Engineer: The target is the bacterial FAD assembly factor SdhE: MDEQARLKWQCRRGTKELDFLLNRYLETGYLVADQGERDLFVELLGMEDDELSAVLMAEAEVPEEMQVLVGKIHNFYVD

The starting binder is a nanobody, numbered sequentially along its chain: QVQLQESGGGLVQPGGSLRLSCAASGTGASLKNMGWYRQAPGKERELVASIFARGLIRYAESVEGRFTISRDNVKNTLYLQMNSLKPEDTAMYYCRDLFKSSWGQGTQVTVSS

Backbone model:
């Protein structure tokens, strides 16, 4: 199975904002991320939709090791 | 609703070992995204080990190779095996969901010659 296609499927969460944020990151920041950041993104996609929404919309605590990733997803920046 | 109880701390000599436990109660659900944190006197809390829902495990550099995080979903228990303990490992240790903000009372680990 193509890894990019598998991840793209997991970015479909049923809300327009979640789907947009996750897919944009997959098509931008993910492509230039190191393996550590990519591994964290895979773990983030493993969360239930309500937990993922709370994390991405700044409604839940974010462990320090994920703060950079969450910021990139929310802010749309590739660097 | 899951409640977390830390245990297994104590006084140990340098080079010794301890195993910390974090018992979850109130459900049969597995522990998903969990971490062990510690706070030494006069210092900020730091994350020392994490285990994610899909099995990714990460350690702070200061404990890598000496500490092992694990979970037992049948017993709903998270563990921290601490080997080759050093005086600088002396701290109050806490388990917590990585994405929640509440803290328990913790369990004290004291490494002293």
């Amino acid at each position: 199975m193509d890894e990019q296609a598998r991840l793209k499927w997991q970015c479909r969460r049923g809300t327009k904002e979640l789907d947009f944020l996750l897919n944009r990151y997959l098509e931008t920041g993910y492509l230039v991320a190191d393996q550590g950041e990519r591994d964290l993104f895979v773990e983030l996609l493993g969360m239930e939709d309500d937990e993922l929404s709370a994390v991405l919309m700044a409604e839940a605590e974010v462990p320090e090791e994920m703060q950079v990733l969450v910021g990139k997803i929310h802010n749309f920046y590739v660097d | 609703q899951v409640q977390l109880q830390e245990s297994g701390g104590g006084l140990v000599q340098p080079g010794g070992s301890l195993r910390l436990s974090c018992a979850a109660s109130g459900t049969g659900a597995s522990l998903k995204n969990m971490g062990w944190y510690r706070q030494a006197p006069g210092k900020e809390r730091e994350l020392v080990a994490s285990i994610f829902a899909r099995g990714l495990i990460r350690y702070a550099e200061s404990v890598e190779g000496r500490f092992t995080i694990s979970r037992d979903n049948v017993k709903n228990t998270l563990y921290l095996q601490m080997n080759s303990l050093k005086p600088e490992d002396t701290a109050m240790y806490y388990c917590r969901d990585l994405f929640k903000s509440s803290w328990g009372q913790g369990t004290q680990v004291t490494v002293s010659s």

Where does it sit?

Analyst: Its CDR2 lies against target D39, L40, E43, E65 and M66, while CDR3 covers target M47, V55, E61 and P63, so the site mixes hydrophobic and acidic side chains. Both the structures and the binding outcomes drawn from them are computed, not measured.

Engineer: The first mutant has K to N at position 32 and R to K at position 58. What happens?

Analyst: Binder K32, in CDR1, grazes target E48 and E51; R58, in CDR2, rests on target L40 and forms a salt bridge with E65. The pair is predicted to impair binding. No reliable pose emerges, so weaker charge pairing is only a possible cause.

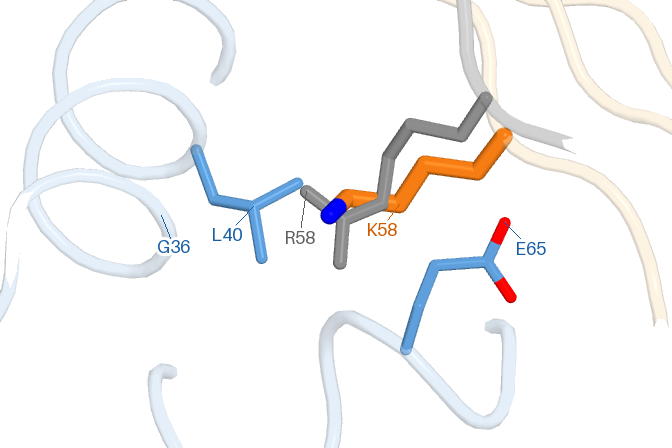
R to K at position 58 near target G36, L40 and E65, with the old side chain gray, the new one orange and target residues blue. In every panel, a dashed line is a polar contact in that particular model; the text counts only contacts that most of the models share.

Engineer: What about F to L at position 52 with S to D at position 101?

Analyst: Binder F52 nestles among target L40, E43, E65 and M66, and S101, in CDR3, meets target E61. Predicted binding is greatly impaired. Leucine may underfill the space, and aspartate may repel E61.

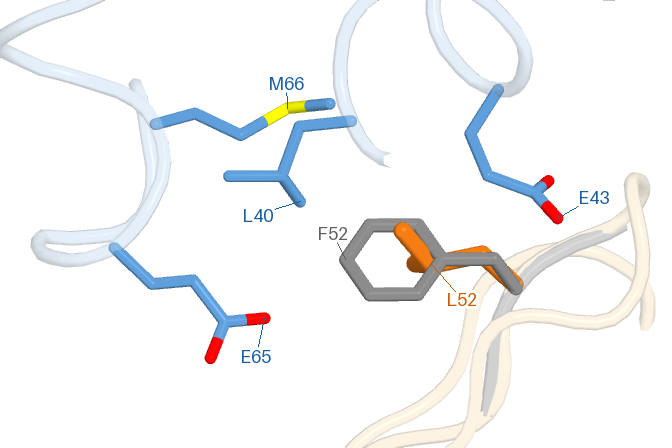
F to L at position 52, overlaid on the earlier pose, with target L40, E43, E65 and M66.

Engineer: And R to Y at position 54 with F to L at position 99?

Analyst: Binder R54 hydrogen-bonds to target Q10 and lies against E43 and G46, close to the like-charged R6. Binder F99 covers target M47, V55, P63 and M66. This mutant is predicted to impair binding severely, perhaps because leucine covers less of that hydrophobic patch.

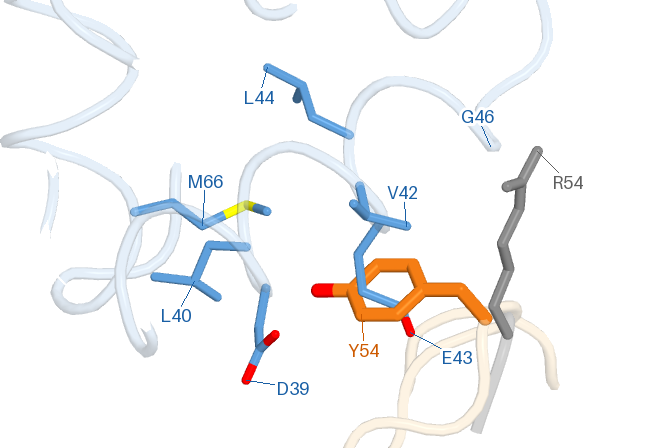
R to Y at position 54, overlaid on the earlier pose, with target V42, E43 and G46.

Engineer: How about L to V at position 56 with R to K at position 58?

Analyst: Binder L56 touches target D39, L40 and E43, while R58 pairs with target E65. The replacements are expected to impair binding. Both shorten the side chain, so reach may matter.

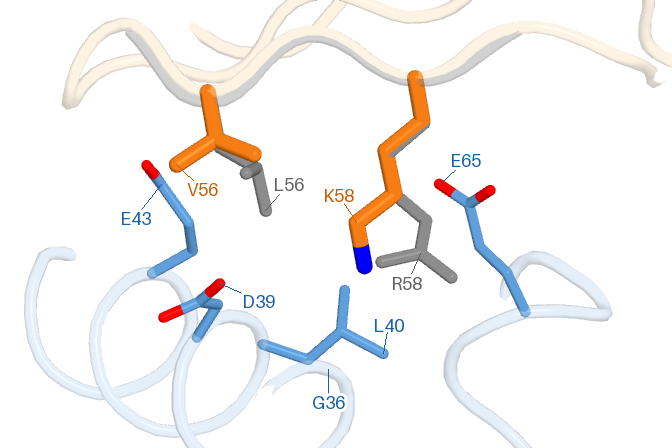
L to V at position 56 and R to K at position 58, overlaid on the earlier pose, with target L40 and E65.

Engineer: F to N at position 52 with R to A at position 54?

Analyst: The binder gives up its ring against target L40 and M66 and its bond to target Q10. Modelled binding is heavily impaired, plausibly because small side chains leave gaps.

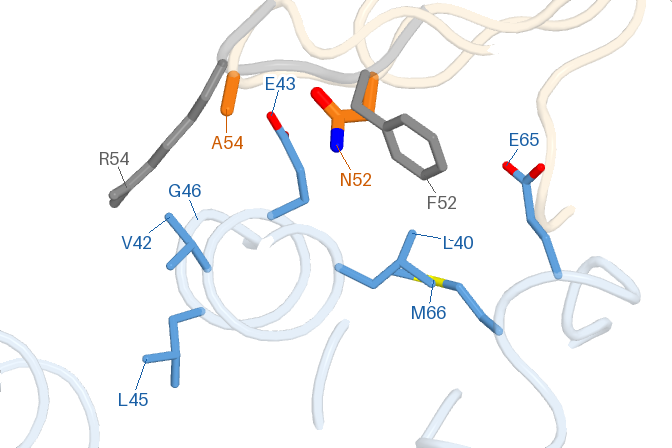
F to N at position 52 and R to A at position 54, overlaid on the earlier pose, with target E43 and M66.

Engineer: Suppose F to N at position 52 comes with R to N at position 54.

Analyst: The same contacts are at stake, and the prediction is again greatly impaired binding. Asparagine can hydrogen-bond, but probably replaces neither the ring's bulk nor arginine's length.

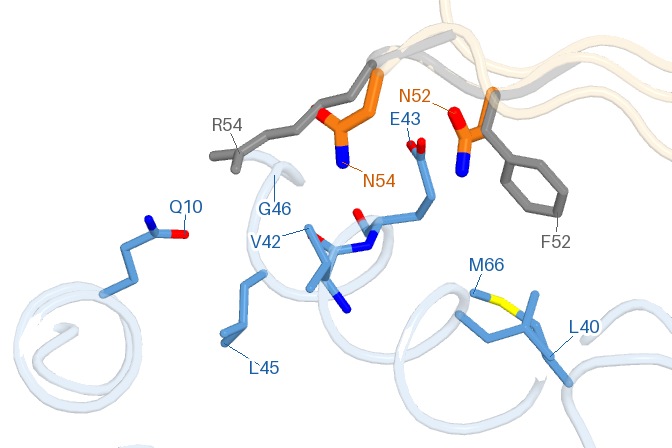
F to N at position 52 and R to N at position 54, overlaid on the earlier pose, with target Q10 and L40.

Engineer: And F to D at position 52 with R to N at position 54?

Analyst: Both original residues lean on target E43. This too is predicted to impair binding sharply. Aspartate would put negative charge between target E43 and E65, a likely mismatch.

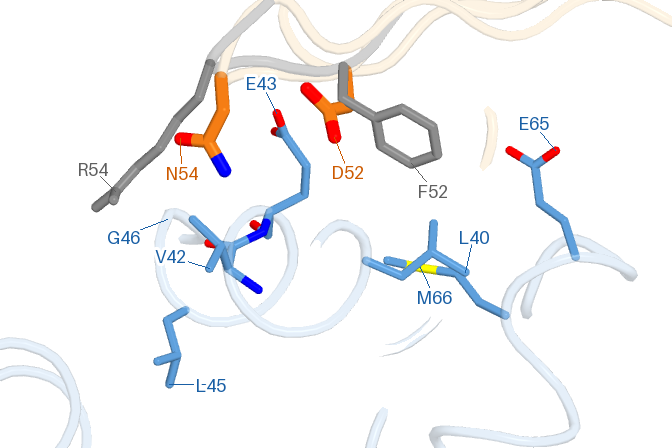
F to D at position 52 and R to N at position 54, overlaid on the earlier pose, with target E43 and E65.

Engineer: What about F to Y at position 52 with G to E at position 55?

Analyst: Binder F52 sits against target L40, E43, E65 and M66, while G55 only brushes E43. The pair is predicted to improve binding and becomes the current lead. Y52 keeps the ring's contacts and adds a hydrogen bond to target E65, which binder framework residue L47 now touches too. Binder E55 makes little contact, so the hydroxyl is a plausible explanation, though neither replacement is tested alone.

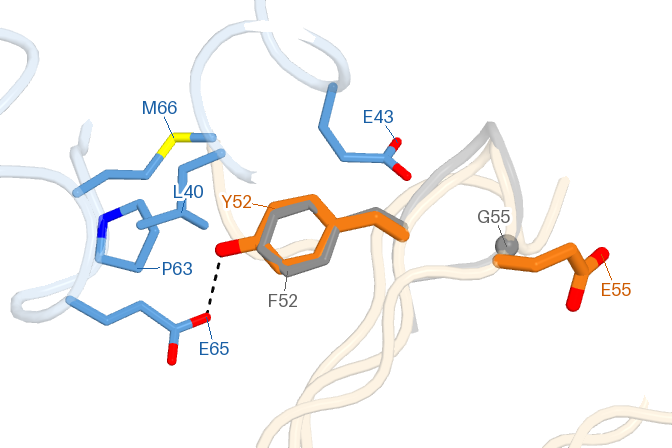
F to Y at position 52 and G to E at position 55, with target L40, E43, E65 and M66.

Engineer: From that lead, Y to R at position 52 with L to I at position 98?

Analyst: Binder Y52 bonds to target E65, and L98, in CDR3, rests on target P63. Computed binding is strongly impaired. Arginine's favorable charge may not make up for the ring, and isoleucine's branching may fit the proline poorly.

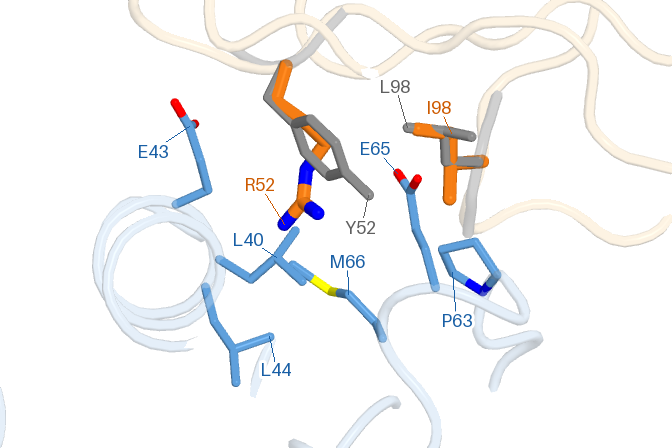
Y to R at position 52 and L to I at position 98, overlaid on the earlier pose, with target P63 and E65.

Engineer: Y to S at position 52 with A to E at position 53?

Analyst: Binder Y52 fills the space by target L40 and M66; A53 just skims target E43. A large impairment of binding is predicted. Serine probably leaves a cavity, while glutamate brings like charge near E43.

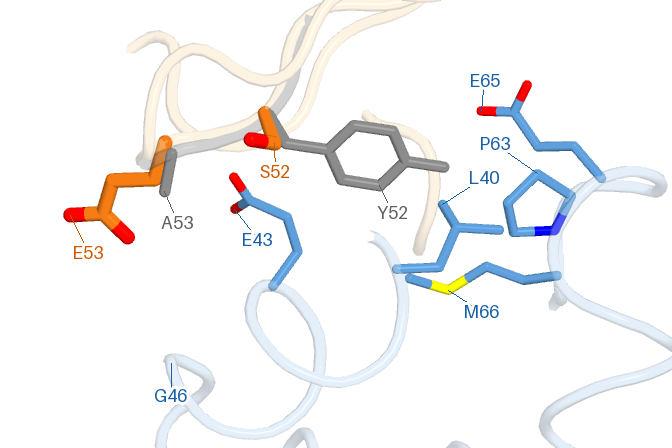
Y to S at position 52 and A to E at position 53, overlaid on the earlier pose, with target L40 and E43.

Engineer: How does R to N at position 96 fare with F to G at position 99?

Analyst: Binder R96 has no consistent target contact, whereas F99 covers the hydrophobic patch. The mutant is expected to impair binding greatly. Glycine has no side chain to pack there and may also loosen CDR3.

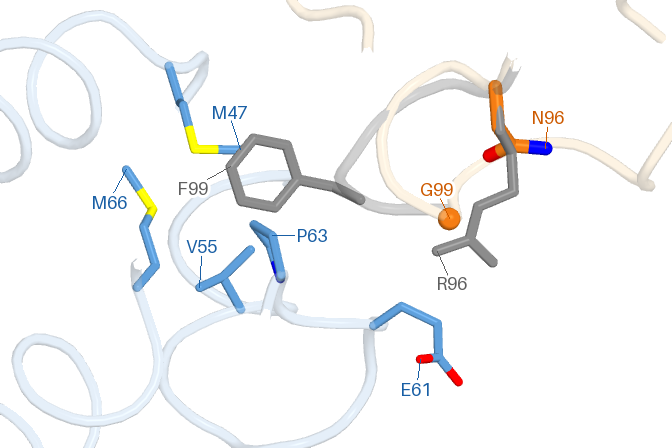
R to N at position 96 and F to G at position 99, overlaid on the earlier pose, with target M47, V55 and P63.

Engineer: Y to F at position 52 with F to V at position 99?

Analyst: Binder Y52 offers its hydroxyl to target E65, and F99 reaches target M47 and V55. Predicted binding is badly impaired. Since the starting design accommodates F52, the small valine is the likelier cause, though the missing hydroxyl may contribute.

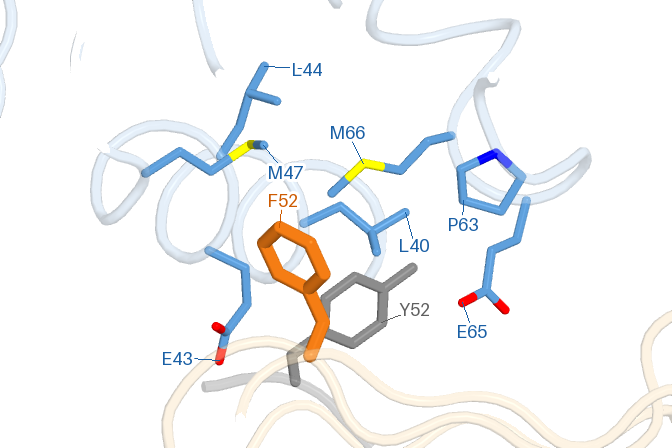
Y to F at position 52, overlaid on the earlier pose, with target L40, E65 and M66.

Engineer: And S to I at position 50 with R to H at position 58?

Analyst: Both binder residues engage target E65, S50 by a hydrogen bond and R58 by a salt bridge. Replacing them is predicted to impair binding severely. Isoleucine lacks a hydroxyl and histidine is short and mostly neutral, so E65 probably loses partners.

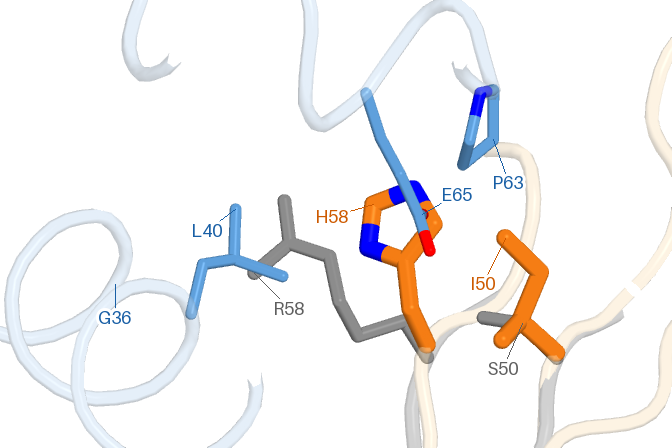
S to I at position 50 and R to H at position 58, overlaid on the earlier pose, with target L40 and E65.

Engineer: What do L to V at position 56 and R to K at position 58 do in the current lead?

Analyst: Binder L56 still touches target D39, L40 and E43, and R58 still pairs with target E65. Here the predicted impairment of binding is large. With no dependable pose, lost reach remains an inference.

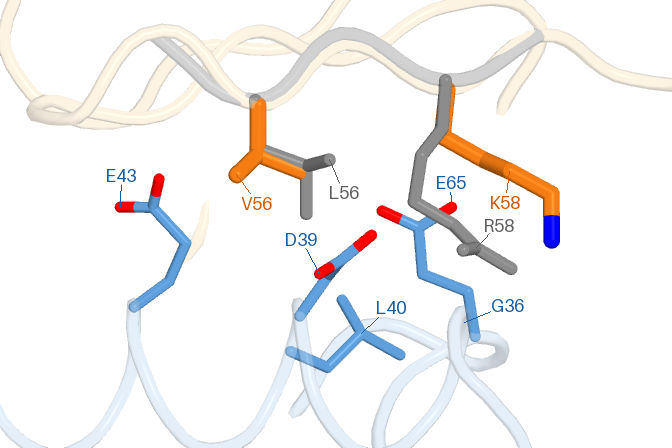
L to V at position 56 and R to K at position 58, overlaid on the earlier pose, with target D39, L40 and E65.

Engineer: F to L at position 99 with K to W at position 100?

Analyst: Binder F99 occupies the hydrophobic patch, and K100 hardly reaches target E61. Modelled binding is greatly impaired. A ring next door apparently cannot stand in for F99, and may bring its own cost.

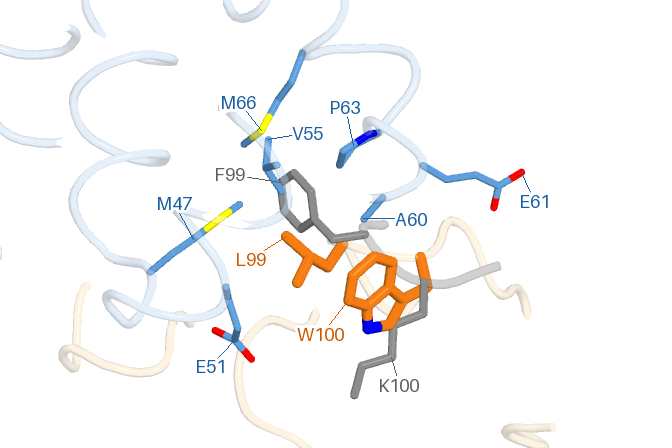
F to L at position 99 and K to W at position 100, with target M47, V55, E61 and P63.

Engineer: What about R to K at position 58 with S to N at position 101?

Analyst: Binder R58 forms the salt bridge with target E65, and S101 lies against target E61. These are predicted to impair binding strongly. K58 still touches target L40 and E65 but loses the bridge, N101 only grazes E61, and binder R54 loses its bond to target Q10. Positive charge alone seems insufficient at position 58.

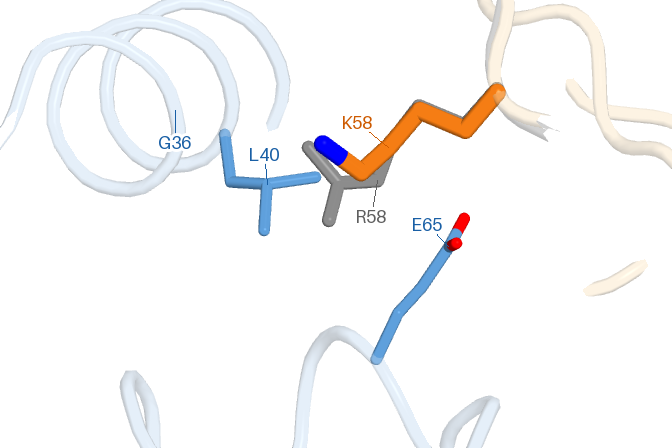
R to K at position 58, with target G36, L40 and E65.

Engineer: N to S at position 33 with L to I at position 98?

Analyst: Binder N33, in CDR1, makes no lasting contact, and L98 sits on target P63. Computed binding is heavily impaired, with no trustworthy pose. The contacts do not explain so large an effect.

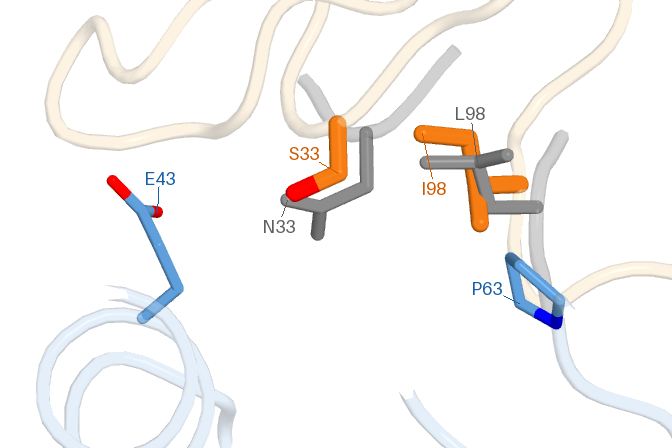
N to S at position 33 and L to I at position 98, with target E43 and P63.

Engineer: N to Y at position 33 with R to L at position 54?

Analyst: Binder N33 has no steady partner on the target, while R54 hydrogen-bonds to target Q10 and the V42 backbone and lies against E43 and G46. This mutant is predicted to improve binding and becomes the current lead. Y33 packs against target M47 and E51 and hydrogen-bonds to E51. L54 rests on target V42 and E43, keeping its backbone bond to E43. New backbone bonds also link binder E55 to target E43 and binder F99 to target E61. The wider footprint and the removal of a charge near target R6 may both help, but their effects cannot be separated.

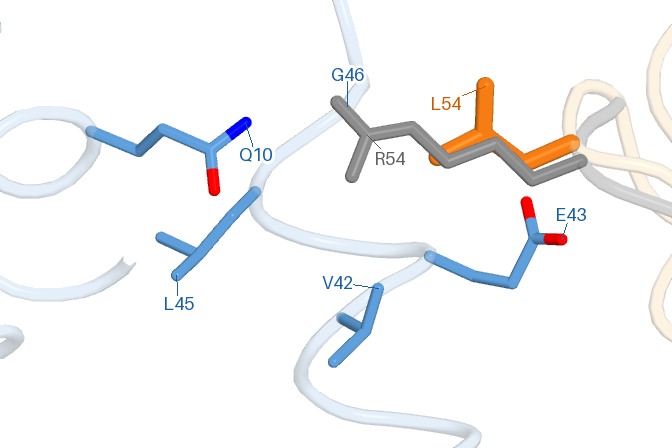
R to L at position 54, with target Q10, V42, E43 and G46.

Engineer: Which design is best overall?

Analyst: That one, carrying Y33, Y52, L54 and E55: QVQLQESGGGLVQPGGSLRLSCAASGTGASLKYMGWYRQAPGKERELVASIYALELIRYAESVEGRFTISRDNVKNTLYLQMNSLKPEDTAMYYCRDLFKSSWGQGTQVTVSS

It is predicted to improve binding greatly over the start, with moderate confidence in the modelled interface.

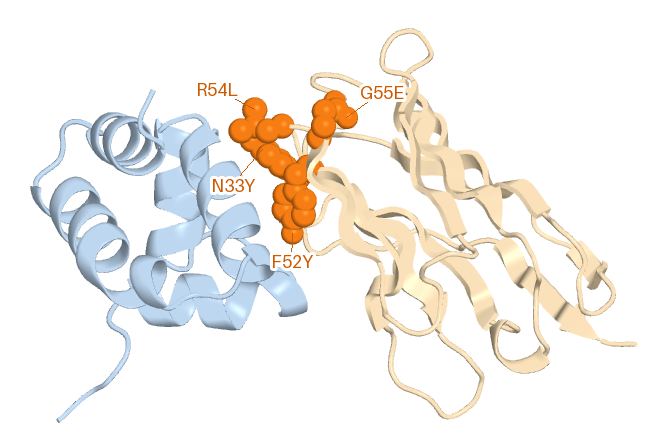
The whole final complex, with the target pale blue, the binder pale orange and side chains that differ from the start as orange spheres.

Engineer: So what does this target want from a binder?

Analyst: The predictions favor aromatic rings on its hydrophobic surface and well-placed partners for its glutamates. That means phenylalanine at binder position 99 over target M47, V55, P63 and M66, and tyrosines at 52 and 33, which pack while bonding to target E65 and E51 respectively. Binder S50 and R58 also hold E65, and the CDR2 backbone holds target E43. Leucines suit binder positions 54, 56 and 98, against target V42, L40 and P63 respectively, and a small serine fits at 101.

Because the replacements come in pairs, individual preferences are inferred. Still, the predictions favor avoiding non-aromatic residues at 52 and 99, new acidic side chains at 52, 53 or 101, and even conservative swaps such as valine at 56, lysine at 58 or isoleucine at 98.